# Nanobody substitutions against a DUF4258 domain-containing protein

The target is a DUF4258 domain-containing protein from Rhodospirillaceae.

Target sequence: MARRNVPTPIFPAHTKRLHALVSAHDCGFKYTFHALEEMTKADILRNDVEYVLRRATVQKVEQNQFEETWNCVGSDMDERRLEIVVVAYEREIKIKIITAWVRRP

Starting nanobody, numbered sequentially along the chain: QVQLVESGGGLVQAGDSLRLSCAASGRTDDIDIMGWFRQAPGKERERVASIDAFFSKTDYADSVKGRFTISRDNAKRTLYLQMNTLKPEDTAVYYCAAIGPSREVYWGQGTQVTVSS

Co-folded model of the target and the binder:
Amino acid sequence: MARRNVPTPIFPAHTKRLHALVSAHDCGFKYTFHALEEMTKADILRNDVEYVLRRATVQKVEQNQFEETWNCVGSDMDERRLEIVVVAYEREIKIKIITAWVRRP
Amino acid sequence: QVQLVESGGGLVQAGDSLRLSCAASGRTDDIDIMGWFRQAPGKERERVASIDAFFSKTDYADSVKGRFTISRDNAKRTLYLQMNTLKPEDTAVYYCAAIGPSREVYWGQGTQVTVSS
Repeated sequence: MARRNVPTPIFPAHTKRLHALVSAHDCGFKYTFHALEEMTKADILRNDVEYVLRRATVQKVEQNQFEETWNCVGSDMDERRLEIVVVAYEREIKIKIITAWVRRP
Repeated sequence: QVQLVESGGGLVQAGDSLRLSCAASGRTDDIDIMGWFRQAPGKERERVASIDAFFSKTDYADSVKGRFTISRDNAKRTLYLQMNTLKPEDTAVYYCAAIGPSREVYWGQGTQVTVSS
């Protein structure tokens, strides 16, 4: 059976906003305690997260009672596919990292 | 698991002040946002105020801006809502809420605030 070559859905407007935010010179990156725990388990460094987010596409957008989260997907310098869940604070030029993991092929 | 317990509600006159408290217990290390919501009879629950400890960022509903102040005492694991210049339209059940690391939302039982003319 031939594999279906259908692009994974992306959010182009959110992707542009992500790149504009994380490319700002003074963008503040903050990590929740949970994010740091999950990153340690997966050998994901803060530099990996920053590298990936500059090139990632937003693949999911969810809203809860407090905040909107974006699932950002991209490759790190070691060609691992990472998924990183973030909250963007665009006015404050800050981004909160909620969790990160290595995607399975 | 996080437990939230509100206190400080009651019956007051228009123009009065009240201070609500919310005590958090359990696994509170992972809470990064807390807030107050309210629900008046026949209306949907609405966000009143929230505080994000990472950026010391507070946010307020337009209807309470300038009158209400949210604050958090991390040492006491307590969230406060100072409500000044209360109006009859502020009458509602007020709920404390907190968001955990997996984005699950924890709710308190609610405390009634009634503001008479």

All structures and changes in binding described here come from prediction, not measurement.

## CDR3 and the target's loops

The first variant, with phenylalanine in place of the nanobody's Ile99, is disfavored by the calculation. Ile99 lies in CDR3 against the target's Phe66 and Glu67, whereas the variant cannot be placed reliably on the target. A rigid ring may fit this space less well than an aliphatic side chain.

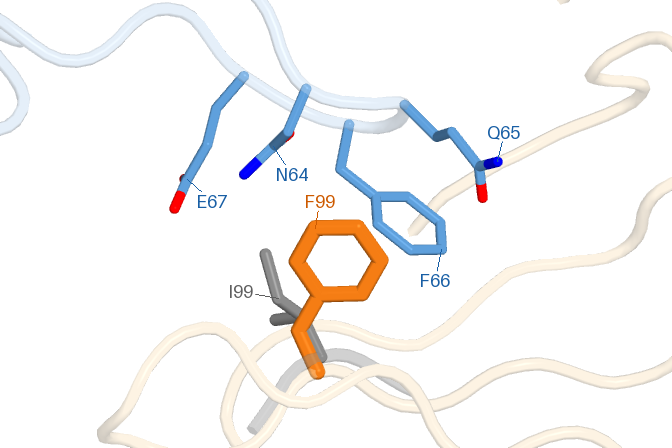
Phenylalanine in place of Ile99 near target Asn64, Gln65, Phe66 and Glu67, with the old side chain gray, the new one orange and target residues blue. Each close-up shows one of several predicted models, with close polar atoms joined by dashes; the description keeps to bonds found in a majority of the models.

With leucine in place of Pro101, also in CDR3, the modelled interface deteriorates. The proline rests against His34 in a target helix, and the leucine variant has no dependable binding pose. A branched hydrocarbon may be a poor partner for this fairly polar patch.

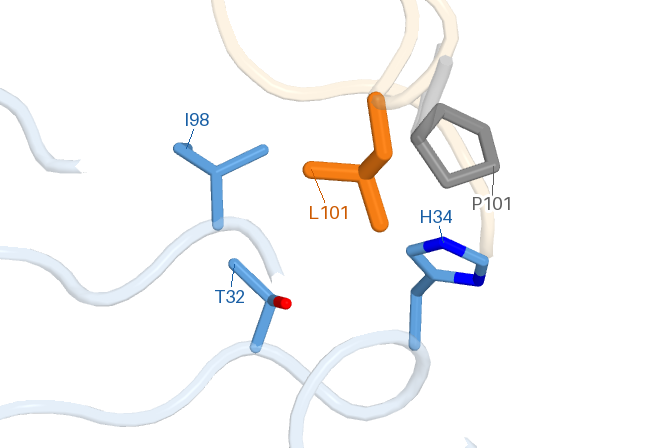
Leucine in place of Pro101, with target Thr32, His34 and Ile98.

Serine in place of Pro101 is predicted to be neutral. It keeps the contact with target His34, hydrogen-bonds to that residue's backbone and reaches Thr32. The binder's Ser102 also meets His34, and its Ile33 meets target Glu67. These additions bring no net gain, so the parent sequence, the best so far, remains the starting one.

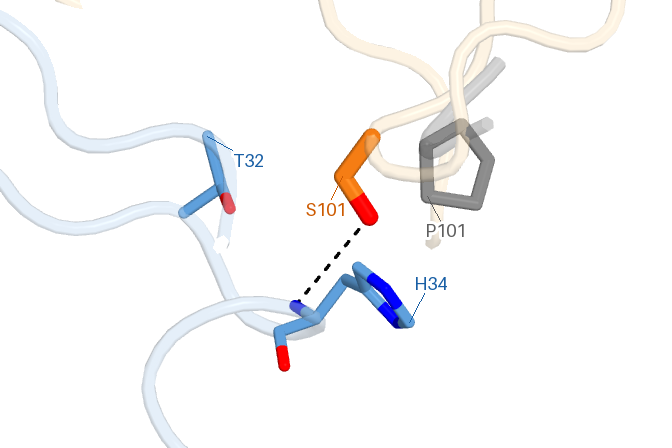
Serine in place of Pro101, with target Thr32 and His34.

## CDR2, CDR1 and the surface around Tyr89 and Phe66

Tyrosine in place of Lys57 in CDR2 leaves predicted affinity about the same. Lysine forms a salt bridge with target Glu92, while tyrosine lies against target Tyr89 instead. Either the exchange is even or neither contact matters much. Lysine stays.

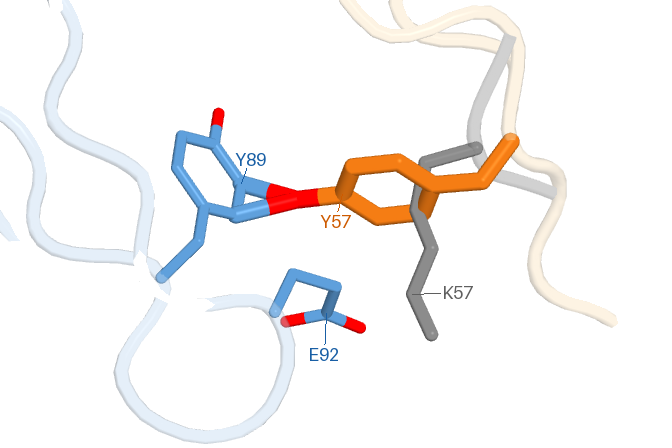
Tyrosine in place of Lys57, with target Tyr89 and Glu92.

Aspartate in place of Ile33 in CDR1 is predicted to be deleterious. Isoleucine gives the target's Phe66 a nonpolar neighbor, and with aspartate the arrangement of the complex becomes uncertain. A carboxylate is costly to strip of water, which probably makes it unsuitable beside this ring.

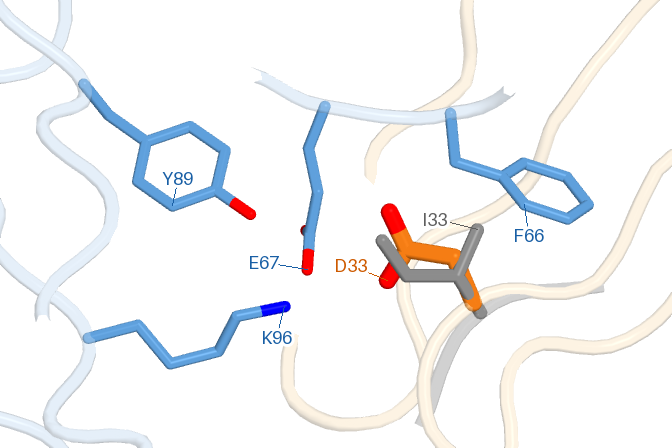
Aspartate in place of Ile33, superimposed on the parent pose, with target Phe66, Glu67, Tyr89 and Lys96.

Predicted affinity decreases with asparagine in place of Gly35 in CDR1. Glycine only grazes target Phe66, and the variant yields no trustworthy pose. The absence of a side chain here may be what leaves room for the target's ring.

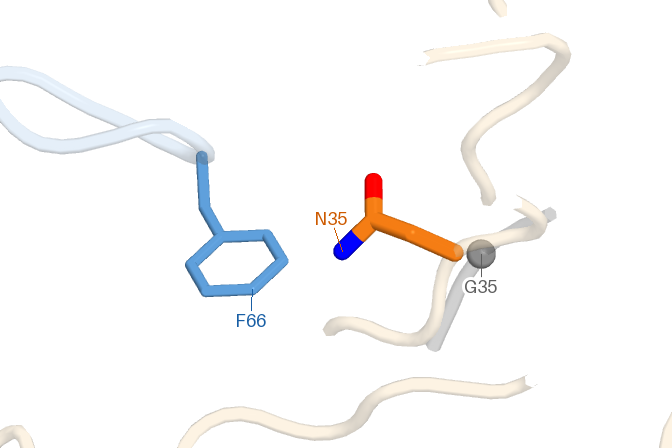
Asparagine in place of Gly35, with target Phe66.

Methionine in place of Phe55 in CDR2 is favored by the calculation. Both side chains lie against the same target strand residues: Lys30, Tyr89, Lys94 and Lys96. Elsewhere, the binder's Ile33 gains contact with target Glu67 and its Ile99 with Asn64, while its Lys57 sits less closely against Glu92. Flexible methionine may settle better among the long lysine side chains, though the unchanged partners do not establish this. Met55 enters the parent sequence.

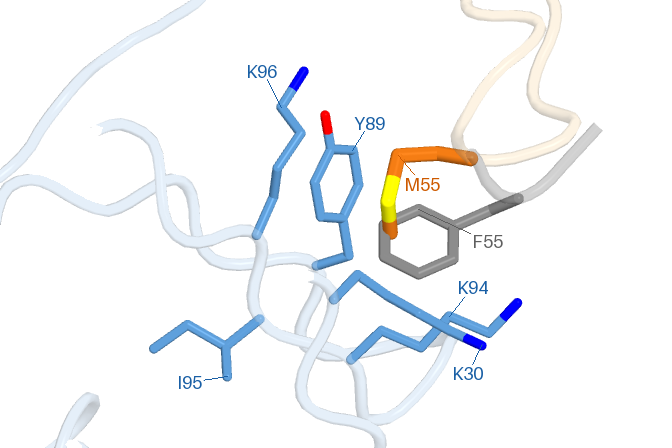
Methionine in place of Phe55, with target Lys30, Tyr89, Lys94, Ile95 and Lys96.

## Around target Phe66, Glu67 and Lys96

With serine in place of Arg103 in CDR3, the modelled interface deteriorates sharply. Arginine forms a salt bridge with target Glu67 and touches Ile98, although it also approaches the like-charged Lys96. The serine variant has no reliable pose, plausibly because it lacks both the charge and the reach.

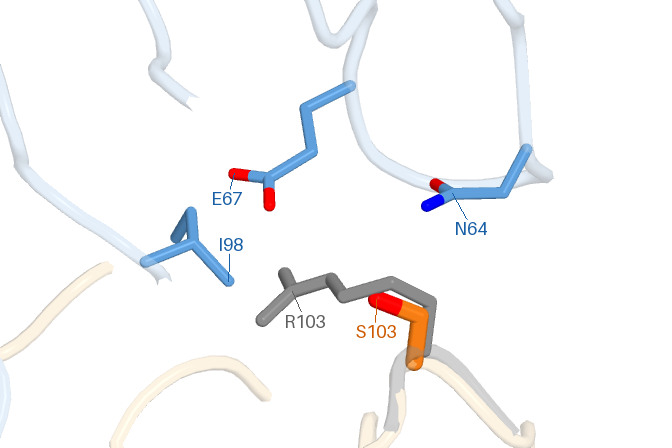
Serine in place of Arg103, superimposed on the parent pose, with target Asn64, Glu67 and Ile98.

Tryptophan in place of Ala97 in CDR3 is strongly disfavored by the calculation. Alanine's methyl group touches target Phe66, and the tryptophan variant cannot be positioned with confidence. The indole probably needs space that the target's ring occupies.

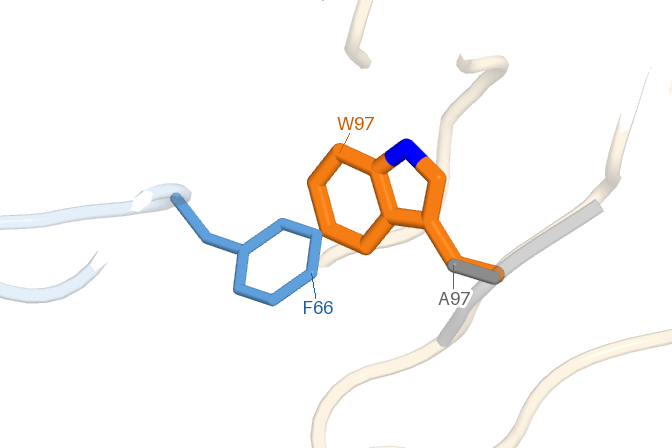
Tryptophan in place of Ala97, with target Phe66.

Leucine in place of Asp52 in CDR2 is predicted to be highly deleterious. Aspartate forms a salt bridge with target Lys96 and a hydrogen bond with Tyr89, despite lying near the negative Glu67. Leucine can make neither interaction, which may explain why no convincing complex emerges.

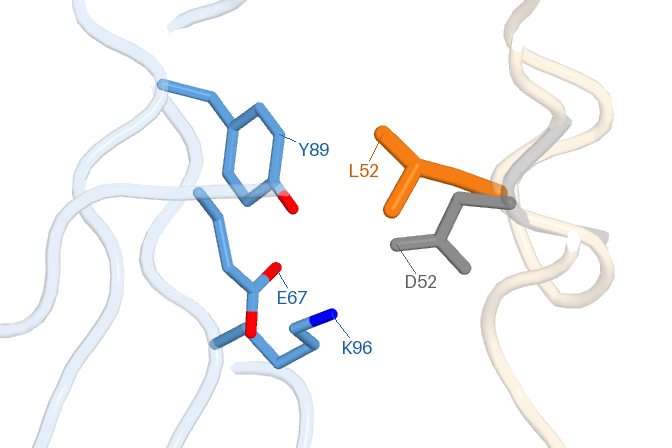
Leucine in place of Asp52, superimposed on the parent pose, with target Glu67, Tyr89 and Lys96.

Predicted affinity decreases steeply with isoleucine in place of Ala97. Where alanine sits snugly against target Phe66, isoleucine leaves the binding mode unresolved. Together with the tryptophan result, this suggests that even moderate extra bulk crowds the site.

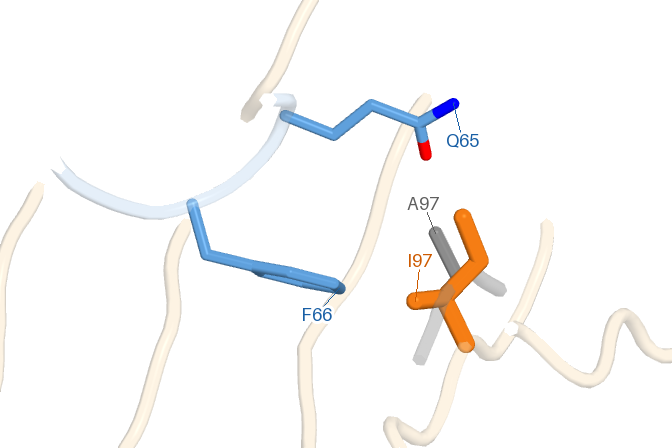
Isoleucine in place of Ala97, with target Gln65 and Phe66.

The calculation strongly disfavors glycine in place of Arg103. Without a side chain, this position cannot pair with target Glu67 or touch Ile98, and the pose is again uncertain. The similar result with serine points to the loss of arginine, more than added loop flexibility, as the likely cause.

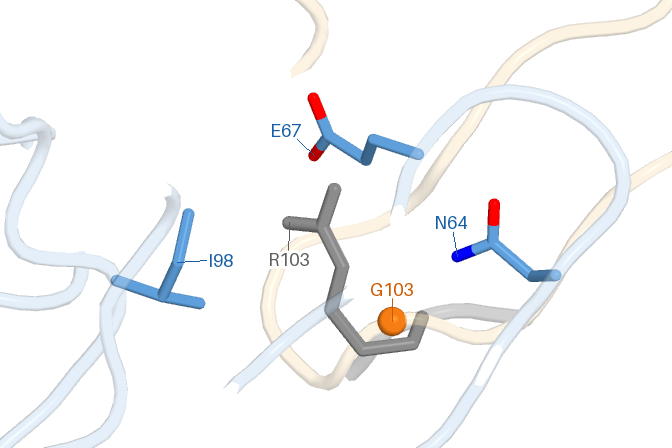
Glycine in place of Arg103, with target Asn64, Glu67 and Ile98.

Aspartate in place of Ile33, now in the Met55 parent sequence, makes the modelled interface deteriorate severely. Here isoleucine touches both Phe66 and Glu67 of the target, while the variant has no credible pose. Aspartate would remove a nonpolar contact and probably bring a repelling charge close to Glu67.

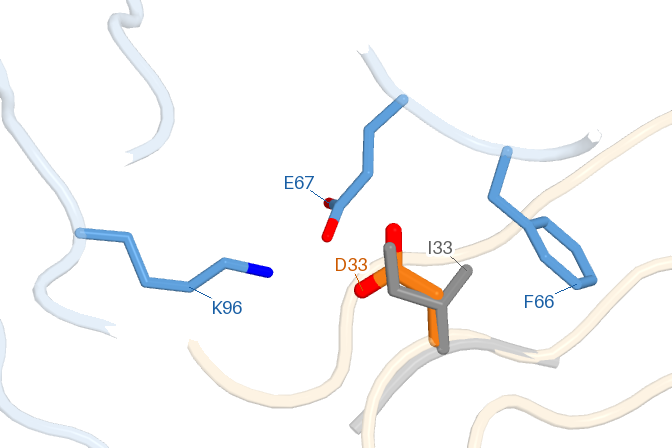
Aspartate in place of Ile33 in the Met55 background, superimposed on the parent pose, with target Phe66, Glu67 and Lys96.

Leucine in place of Ile99 is predicted to be beneficial. In this parent sequence isoleucine contacts target Asn64 and Phe66, whereas leucine contacts Phe66 and Glu67. The two are isomers, so the advantage presumably lies in shape: leucine branches farther from the backbone, without the rigid ring of the phenylalanine tried earlier. Leu99 is carried forward alongside Met55.

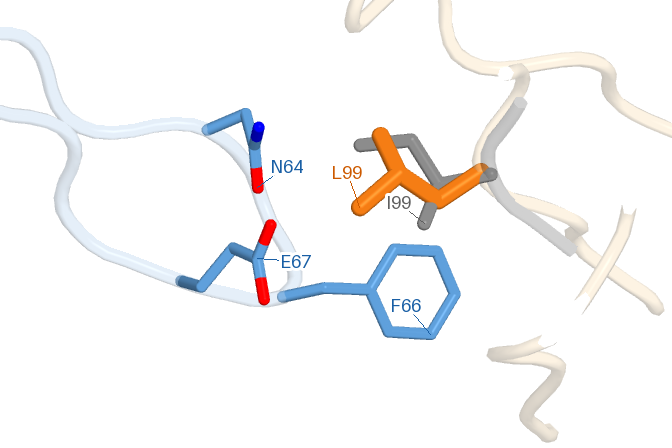
Leucine in place of Ile99, with target Asn64, Phe66 and Glu67.

## The His34 patch and the Lys96 salt bridge

With tyrosine in place of Pro101, predicted affinity increases greatly. Proline touches only His34 on the target, while tyrosine spans both His34 and Thr32, and the binder's Leu99 gains contact with target Asn64. Serine reached the same pair without benefit, so the broad aromatic face probably matters more than simply touching them. Tyr101 joins the parent sequence.

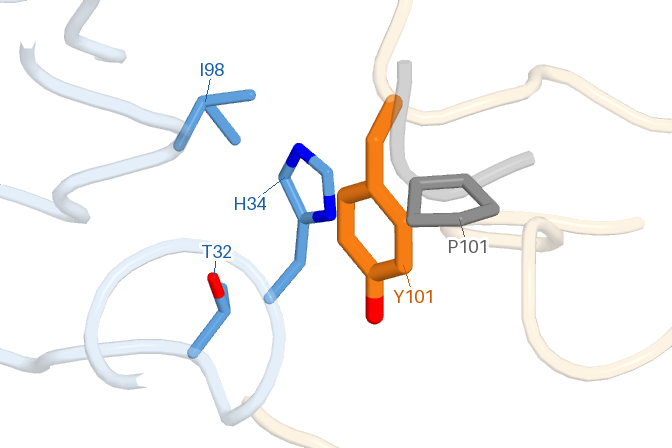
Tyrosine in place of Pro101, with target Thr32, His34 and Ile98.

Glutamate in place of Asp52 is strongly disfavored by the calculation. It keeps the salt bridge to target Lys96, remains near Glu67, and adds contact and a hydrogen bond with Tyr89, which aspartate lacks in this parent sequence. However, the binder's Arg103 leaves target Thr69 and approaches the like-charged Lys96, and its Val105 loses Phe66. The longer side chain may disturb the surrounding fit, so the same charge does not appear to be enough.

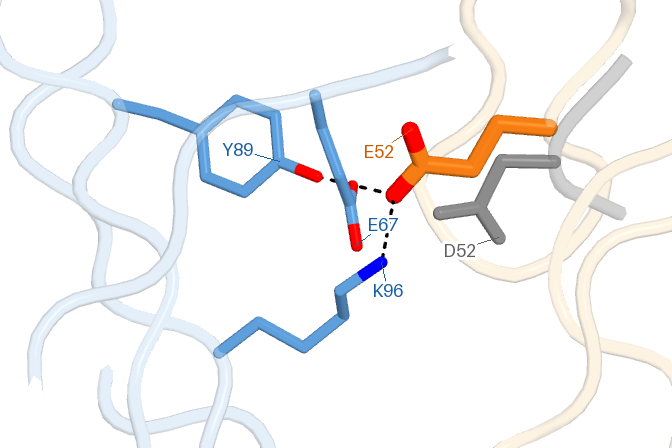
Glutamate in place of Asp52, with target Glu67, Tyr89 and Lys96.

Valine in place of Tyr101 is predicted to be very deleterious. It retains contact with target His34 but no longer reaches Thr32, and the binder's Arg103 again loses target Thr69 and comes close to Lys96. A short, branched side chain seems unable to replace the ring's coverage, so tyrosine stays.

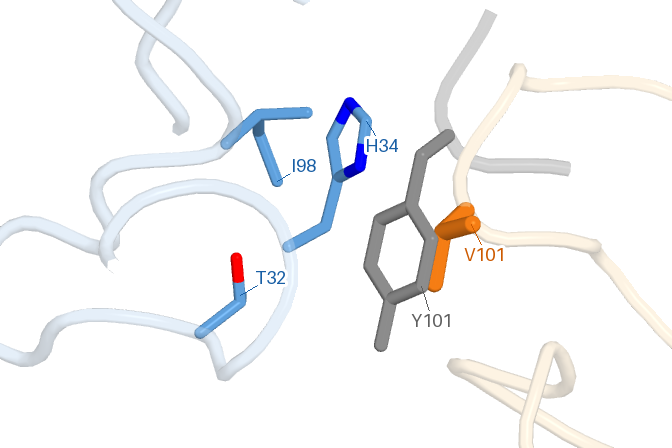
Valine in place of Tyr101, with target Thr32, His34 and Ile98.

## What the target asks of a binder

The best design combines Met55, Leu99 and Tyr101. It is strongly favored over the starting nanobody, and its interface is predicted with confidence.

Final sequence: QVQLVESGGGLVQAGDSLRLSCAASGRTDDIDIMGWFRQAPGKERERVASIDAFMSKTDYADSVKGRFTISRDNAKRTLYLQMNTLKPEDTAVYYCAALGYSREVYWGQGTQVTVSS

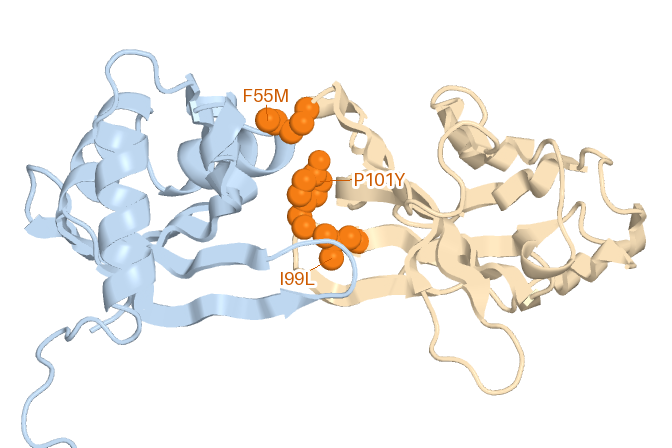
The final complex, with the target pale blue, the binder pale orange and the side chains that differ from the start shown as orange spheres.

The predictions favor a close-fitting, largely nonpolar cradle for the target's Phe66, formed by the binder's Ile33, Phe37, Ser50, Ala97, Leu99 and Val105. Within it they prefer a small residue at 97 and leucine at 99, with glycine retained nearby at 35. The binder's Arg47 hydrogen-bonds to the Phe66 backbone and its Trp107 meets target Gln65, though neither was varied.

Beside this cradle, the calculation favors complementary charges of suitable length: Arg103 for the target's Glu67, and Asp52 for its Lys96, which also pairs with the binder's untested Asp32. Flexible methionine at 55 suits the target's lysine-rich strands, and tyrosine at 101 suits its Thr32 and His34. Position 57 accepts lysine or tyrosine about equally.

The predictions argue against a negative charge at 33, added bulk at 35 or 97, phenylalanine at 99, and leucine or valine at 101. They also disfavor shortening Arg103, and either lengthening Asp52 or making it nonpolar.